The target is a transposase.

Target sequence: MTIEKLRVLVRVDLDCAKAQVAAQGHVTSKSVNGLYAVMKRANSLTAGMALELDMTRAYIEPDALEELRACSRSRHLPARVDPLQSDYRLSILAPVNPASPGALPTRAA

Starting minibinder sequence: MKIKIIKEEIEESDENIEIYKFIENDDGFSVNIKVIIDLKNPKRATIKFVIDPEIVSEEDLKVIDENFNRVFELVLEIIEELEKN

Predicted complex (target, then binder):
């Protein structure tokens, strides 16, 4: 039995103050903390960063996805990750349905 | 719980600056980080992380945050240096 590692690819565009953060592997209530740590530091690279979270190639647990969506709505990461409660501009591309091949990804706020 | 940080390397070529960092603690948690800065377009850096899925303690989060901060700060320092003529 092998635990798959979380893979995160960050593509930064400092001129546009944007970063794409794409995840692969299992995003769970535990592994999402690694994703948050990446998001926190990508957000700090320059003022007004917009982070696009591409979850379309990840296996994301419903609770983790809902937590991410709550972060997008509140514009904050969990206090356990970011005690200073910085401001975040997050958009989320989530898989429509893993059991529906060819489904288009949807954007969630 | 014991925290162990292993190594960091910087490699330069004609096309890229690459940064490698590996972090491991005694519980088996590890992170591999690879940064690629394209010398022709340095403001568009790529950073790849491979992260163990179990981050269960505030101590682990703090170590991760501190090390990620160092990586991203180094990326900014390199970009600033490359922007000088």
């Amino acid at each position: 039995m092998t635990i798959e590692k979380l893979r995160v690819l960050v593509r930064v565009d400092l001129d546009c103050a944007k970063a794409q953060v794409a995840a692969q592997g299992h995003v769970t209530s535990k592994s999402v903390n690694g994703l948050y740590a990446v998001m926190k530091r990508a957000n700090s690279l320059t003022a007004g960063m917009a982070l696009e979270l591409d979850m379309t190639r990840a296996y994301i647990e419903p609770d983790a996805l809902e937590e991410l969506r709550a972060c997008s709505r509140s514009r904050h990461l969990p206090a356990r990750v970011d005690p200073l409660q910085s401001d975040y501009r997050l958009s989320i591309l989530a898989p429509v349905n893993p059991a529906s091949p060819g489904a288009l990804p949807t954007r969630a706020a | 719980m014991k925290i162990k940080i292993i190594k960091e390397e910087i490699e330069e070529s004609d096309e890229n600056i690459e940064i490698y960092k590996f972090i491991e603690n005694d519980d088996g948690f590890s992170v591999n980080i690879k940064v690629i800065i394209d010398l022709k377009n340095p403001k568009r850096a790529t950073i790849k992380f491979v992260i163990d899925p179990e981050i269960v303690s505030e101590e682990d989060l703090k170590v991760i945050d501190e090390n990620f901060n160092r990586v991203f700060e180094l990326v900014l320092e390199i970009i600033e240096e490359l922007e000088k003529n």

All structures and binding outcomes described here are computational estimates, and none has been measured.

The first mutant carries the binder swaps D52E, P53R and E54K, and is predicted to bind worse than the starting design. At the end of the binder's fourth strand, E52 preserves the salt bridge to target K5. R53, however, gives up proline's contact with target I3 and its backbone hydrogen bond to target S31. In the following loop, K54 loses the salt bridge to target K30. Added positive charge near these target lysines may be unwelcome. The starting design remains the incumbent, the best so far.

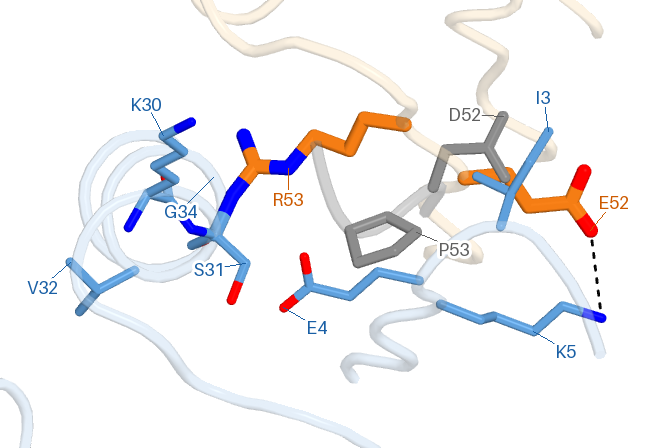
P53R and D52E near target I3, E4, K5, K30 and S31, with the old binder laid onto the new pose, old side chains in gray, new ones in orange and target residues in blue. Here and below, any dashes link polar atoms that lie close in one sampled model; the text goes by what most predictions agree on, which may be fewer bonds.

With K43R and A45F, the binder outperforms the incumbent in silico. Loop residue R43 keeps the backbone hydrogen bond to target L14 and the salt bridge to target D15, and now also rests against L14. On the fourth strand, F45 retains alanine's backbone bond to target V12 while adding contact with V12 and L14. Covering these hydrophobic side chains plausibly helps, though neither swap is tested alone. Both are carried forward in the new incumbent.

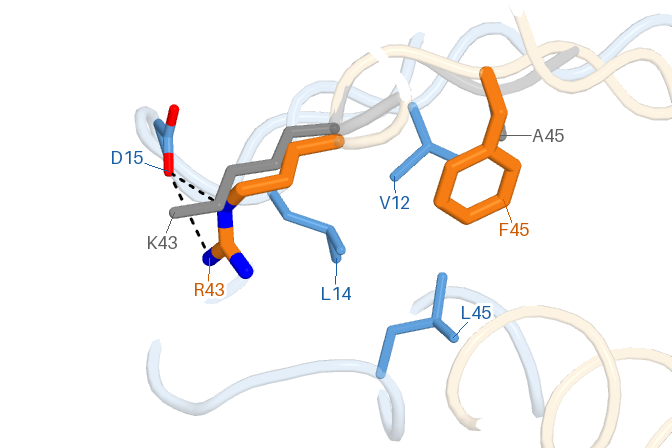
K43R and A45F beside target V12, L14, D15 and L45.

Predicted binding is far weaker after L61F and D65P, both in the binder's helix. F61 keeps leucine's contact with target N33 and also reaches A37 and V81. P65 forfeits aspartate's salt bridges to target K40 and R41, and only grazes A37. Proline also lacks the backbone NH that a helix uses for hydrogen bonding, so lost charge pairing and helix strain may outweigh the added contacts.

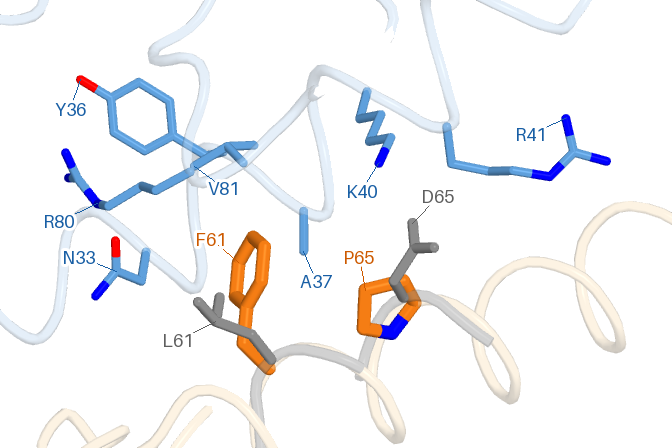
L61F and D65P among target N33, A37, K40, R41 and V81.

The T46E and I47K mutant is much less likely to bind, by the model. On the binder strand, E46 trades threonine's contact with target L9 for a salt bridge to R11, and K47 keeps the backbone bond to target V10. Binder E54 also slips away from target I3. These changes hardly explain so large a setback. One possibility is that lysine puts a charge where the fold or interface needs a nonpolar side chain.

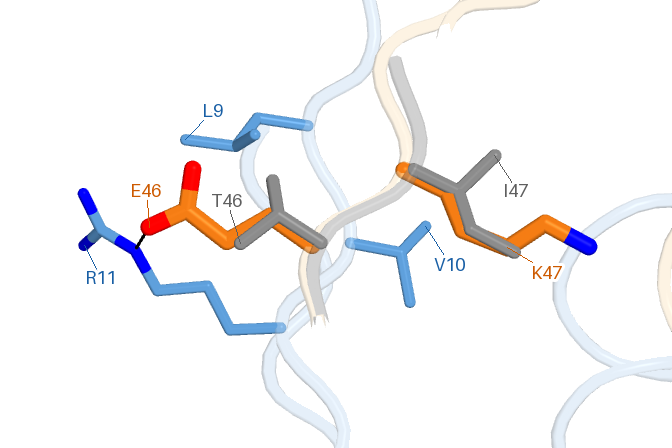
T46E and I47K opposite target L9, V10 and R11.

Combining R43F, P53K and D65E gives a mutant that underperforms by a wide margin in silico. F43 still lies against target L14 and D15 but cannot form arginine's salt bridge. Whereas the incumbent's P53 nestles among target I3, E4, K5 and S31, K53 finds no lasting partner. E65 pairs with target K40 but no longer with R41. The cost may therefore be spread across the binder's loop, strand and helix.

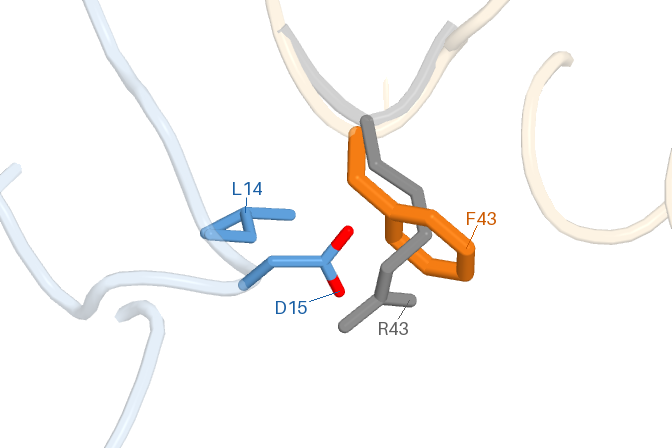
R43F next to target L14 and D15.

V50I and L76I leave predicted binding about where it was. I50 on the binder strand meets target K5 and R7, as valine does, and I76 on the helix meets target L45, as leucine does. These conservative swaps preserve both nonpolar character and partners, and the incumbent stays.

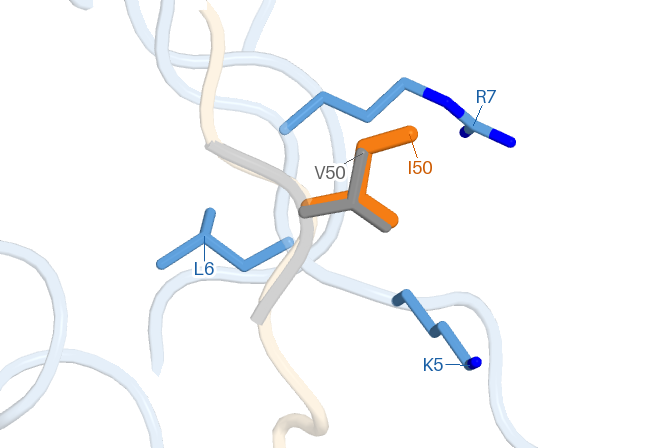
V50I alongside target K5, L6 and R7.

A mutant bearing I55R and F68N is predicted to bind worse. In the binder loop, R55 loses both isoleucine's contact and its backbone hydrogen bond with target N33, although binder V56 moves against that residue. On the helix, F68 spans target A37, V38 and R41, whereas the smaller, polar N68 reaches only R41. Reduced nonpolar contact is a possible cause, but the two sites cannot be separated here.

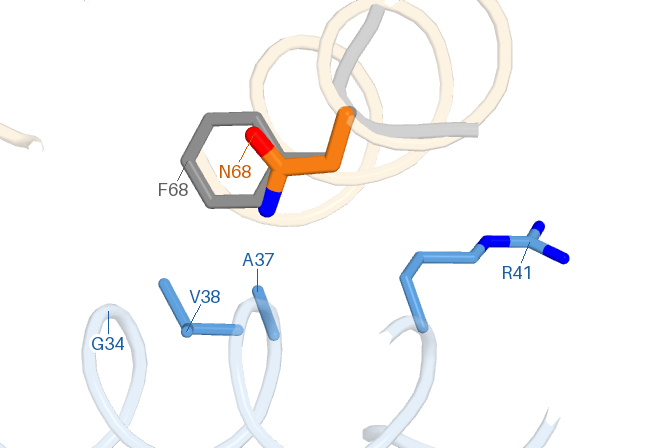
F68N facing target G34, A37, V38 and R41.

Together, K48E, F49S and D52N weaken predicted binding. E48 removes a positive charge from beside target R7 but gains no salt bridge, and N52 loses an already marginal contact with target K5. S49 keeps the backbone bond to target V8 while surrendering the ring's contacts with V8, V10 and V38. Serine is probably too small and polar for this patch, where valines from the target's strand and helix come together.

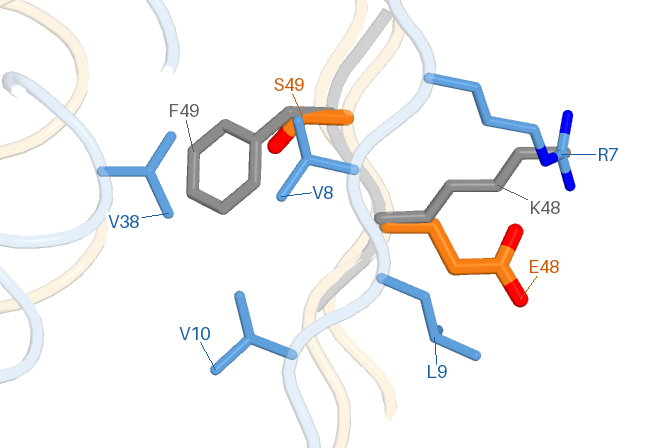
F49S and K48E with target R7, V8, L9, V10 and V38.

The K48H, F49I and V56L mutant is about as likely to bind as the incumbent, by the model, and is not kept. H48 leans on target L9, replacing a lysine close to the like-charged target R7. I49 holds the backbone bond to target V8 and the contact with V38, though it lacks the ring's wider reach. In the loop, L56 leaves target K30 and merely brushes G34. The result suggests that position 49 need not be aromatic if it remains hydrophobic.

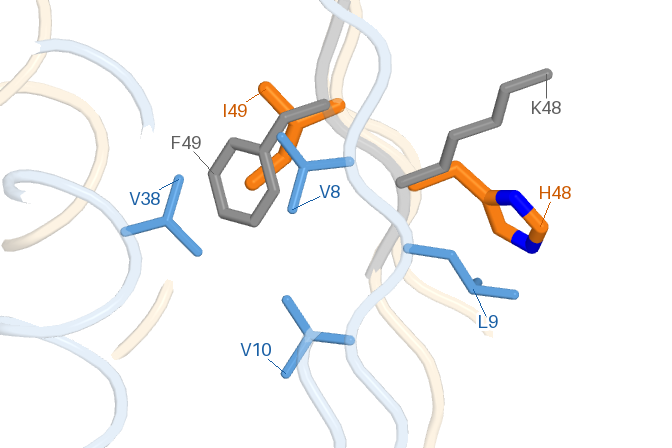
F49I and K48H near target V8, L9, V10 and V38.

R44T, V56T and F68S also perform on a par with the incumbent in silico, and are set aside. T44 loses the salt bridge to target D13, while T56 maintains valine's contact with target K30. S68 gives up target A37 and V38 and scarcely reaches R41. New contacts elsewhere may compensate, since binder I64 meets target A37 and binder I55 meets target S31. Neither R44 nor F68 appears indispensable, which casts some suspicion on I55R in the earlier mutant containing F68N.

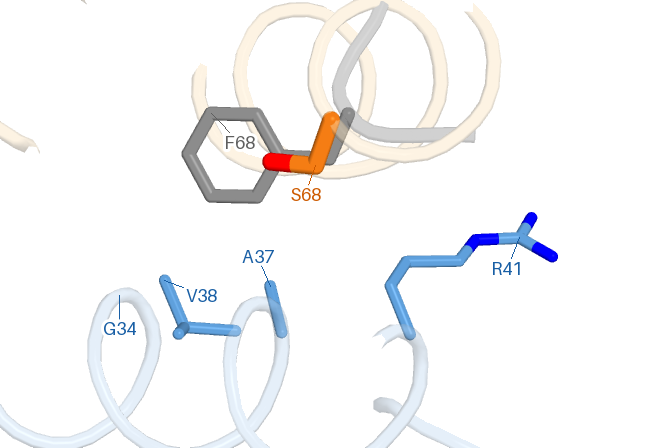
F68S across from target G34, A37, V38 and R41.

Introducing R43I and I51S makes the binder less likely to bind, by the model. I43 retains the backbone bond to target L14 and still touches L14 and D15, but the salt bridge is gone. S51 keeps its strand's backbone bond to target L6 while losing contact with G34. Glycine leaves room on the target helix that isoleucine can fill better than serine, so either lost filling or lost charge could be responsible.

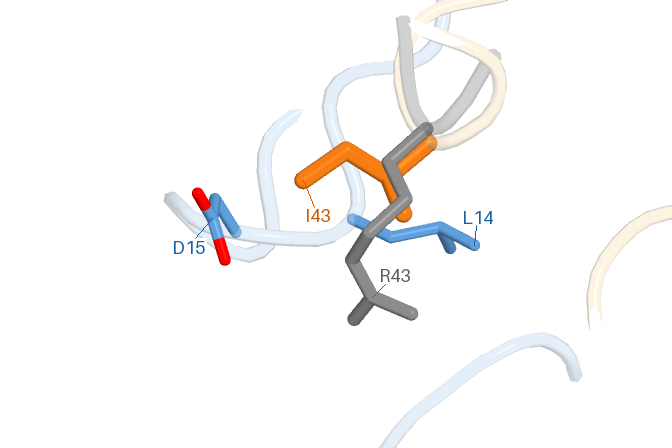
R43I beside target L14 and D15.

The pair I47V and N69T underperforms in silico. V47 still makes the backbone bond to target V10, and T69, like asparagine, touches and hydrogen-bonds to target R41. The direct contacts thus offer no explanation. Elsewhere, binder F49 loses target V10 and binder D65 fits less closely against target K40, which may reflect a small shift of the interface.

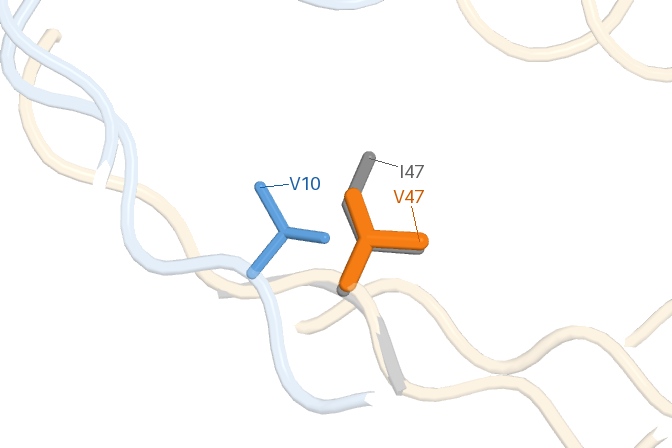
I47V opposite target V10.

With F45M, K48H and F72Y, predicted binding is weaker. M45 preserves the contacts with target V12 and L14, and H48 again meets target L9. On the binder helix, Y72 gains a hydrogen bond to the backbone of target L45 but withdraws from R41 and A42, while binder L76 loses L45. Accommodating the hydroxyl may disturb the fit between the helices, although the other swaps could contribute.

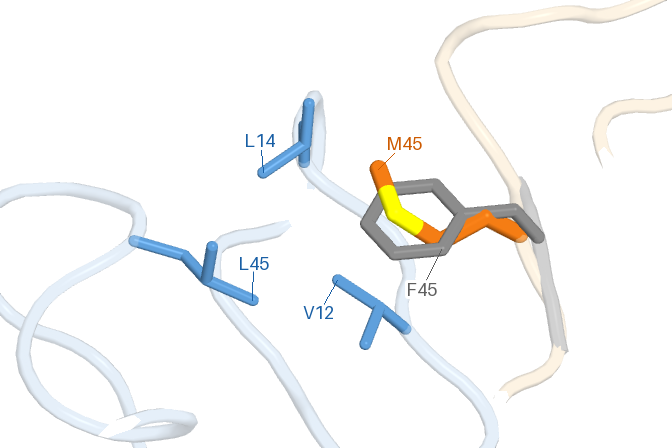
F45M among target V12, L14 and L45.

The mutant with P53E, F72L and I79A is predicted to bind worse. E53 keeps the backbone bond to target S31 and adds hydrogen bonds to E4 and H26. Along the binder helix, the smaller L72 loses target A42, and A79 loses a faint contact with target L14. Binder F49 and I55 also part from target V10 and N33, respectively. The new polar bonds, which must compete with water, apparently do not repay the lost nonpolar contact.

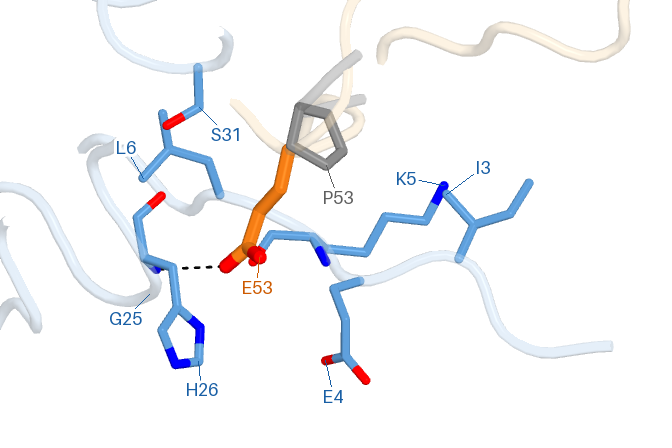
P53E surrounded by target E4, K5, L6, H26 and S31.

P53M, F68K and F72W make predicted binding much weaker. M53 stays against target E4, K5 and S31 and reaches L6, but lacks proline's contact with I3 and backbone bond to S31. W72 retains phenylalanine's partners. K68 makes no stable contact, and binder I51, I55 and D65 loosen from the target helix. Because serine is tolerated at 68 in another mutant, repulsion from target K40 and R41 is a likelier contributor than loss of the ring alone.

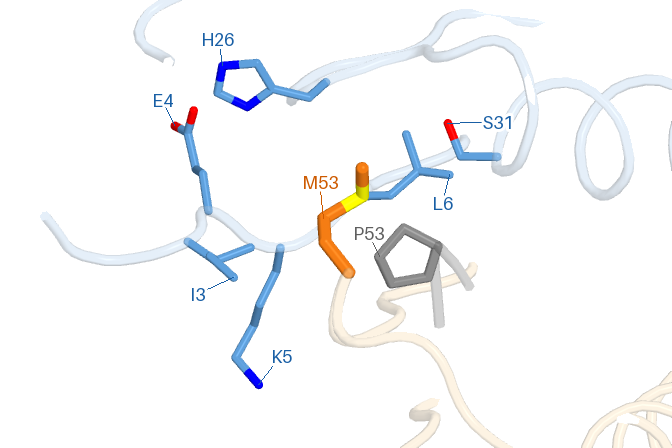
P53M near target I3, E4, K5, L6 and S31.

The F49I, E54S and N69K mutant is more likely to bind, by the model, and becomes the incumbent. I49 again keeps the backbone bond to target V8 and the contact with V38. S54 exchanges glutamate's salt bridge to target K30 and contact with I3 for hydrogen bonds to the backbone of E4 and contacts with K5 and L6. K69 still lies against target R41, without asparagine's hydrogen bond. Since F49I appears earlier in a neutral mutant, extended strand pairing at S54 is an attractive explanation, but no mutant isolates it.

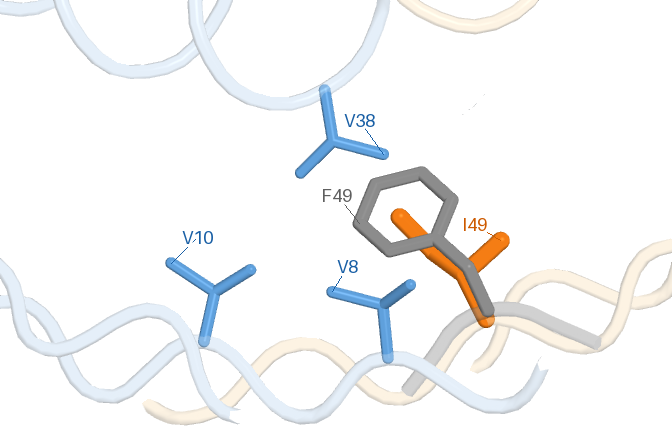
F49I with target V8, V10 and V38.

The best design overall carries K43R, A45F, F49I, E54S and N69K. It is predicted to bind better than the starting design, and its interface is modelled with confidence.

Final sequence: MKIKIIKEEIEESDENIEIYKFIENDDGFSVNIKVIIDLKNPRRFTIKIVIDPSIVSEEDLKVIDENFKRVFELVLEIIEELEKN

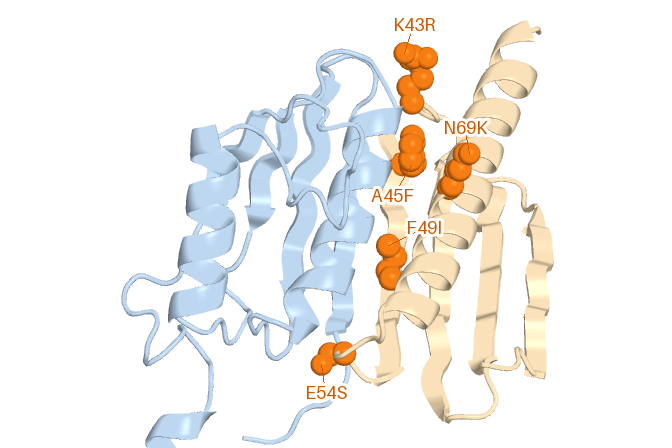
The whole final complex, with the target in pale blue, the binder in pale orange and the side chains that differ from the start as orange spheres.

The predictions favor a binder that pairs its backbone along the target's strand and flanking loops, with binder positions 43, 45, 47, 49, 51 and 54 bonded to target L14, V12, V10, V8, L6 and E4. Along this stretch they favor arginine at 43 for target D15, phenylalanine at 45, isoleucine at 47 and 51, a substantial hydrophobic residue at 49, and a small polar serine at 54. Against the target's helix, they favor aspartate at binder position 65 for K40 and R41, phenylalanine at 72 for R41, A42 and L45, and leucine or isoleucine at 76 for L45. Binder positions 44, 48, 50 and 56 appear more forgiving.

The predictions argue against proline at binder position 65, lysine at 47 or 68, serine at 49 or 51, and positive charge at 53 to 55. Every mutant that replaces P53, F72 or R43 also fares worse in silico. Because the swaps come in groups, each of these preferences is an inference, but together they point to continuous backbone pairing, covered hydrophobic patches and charges that complement the target's own.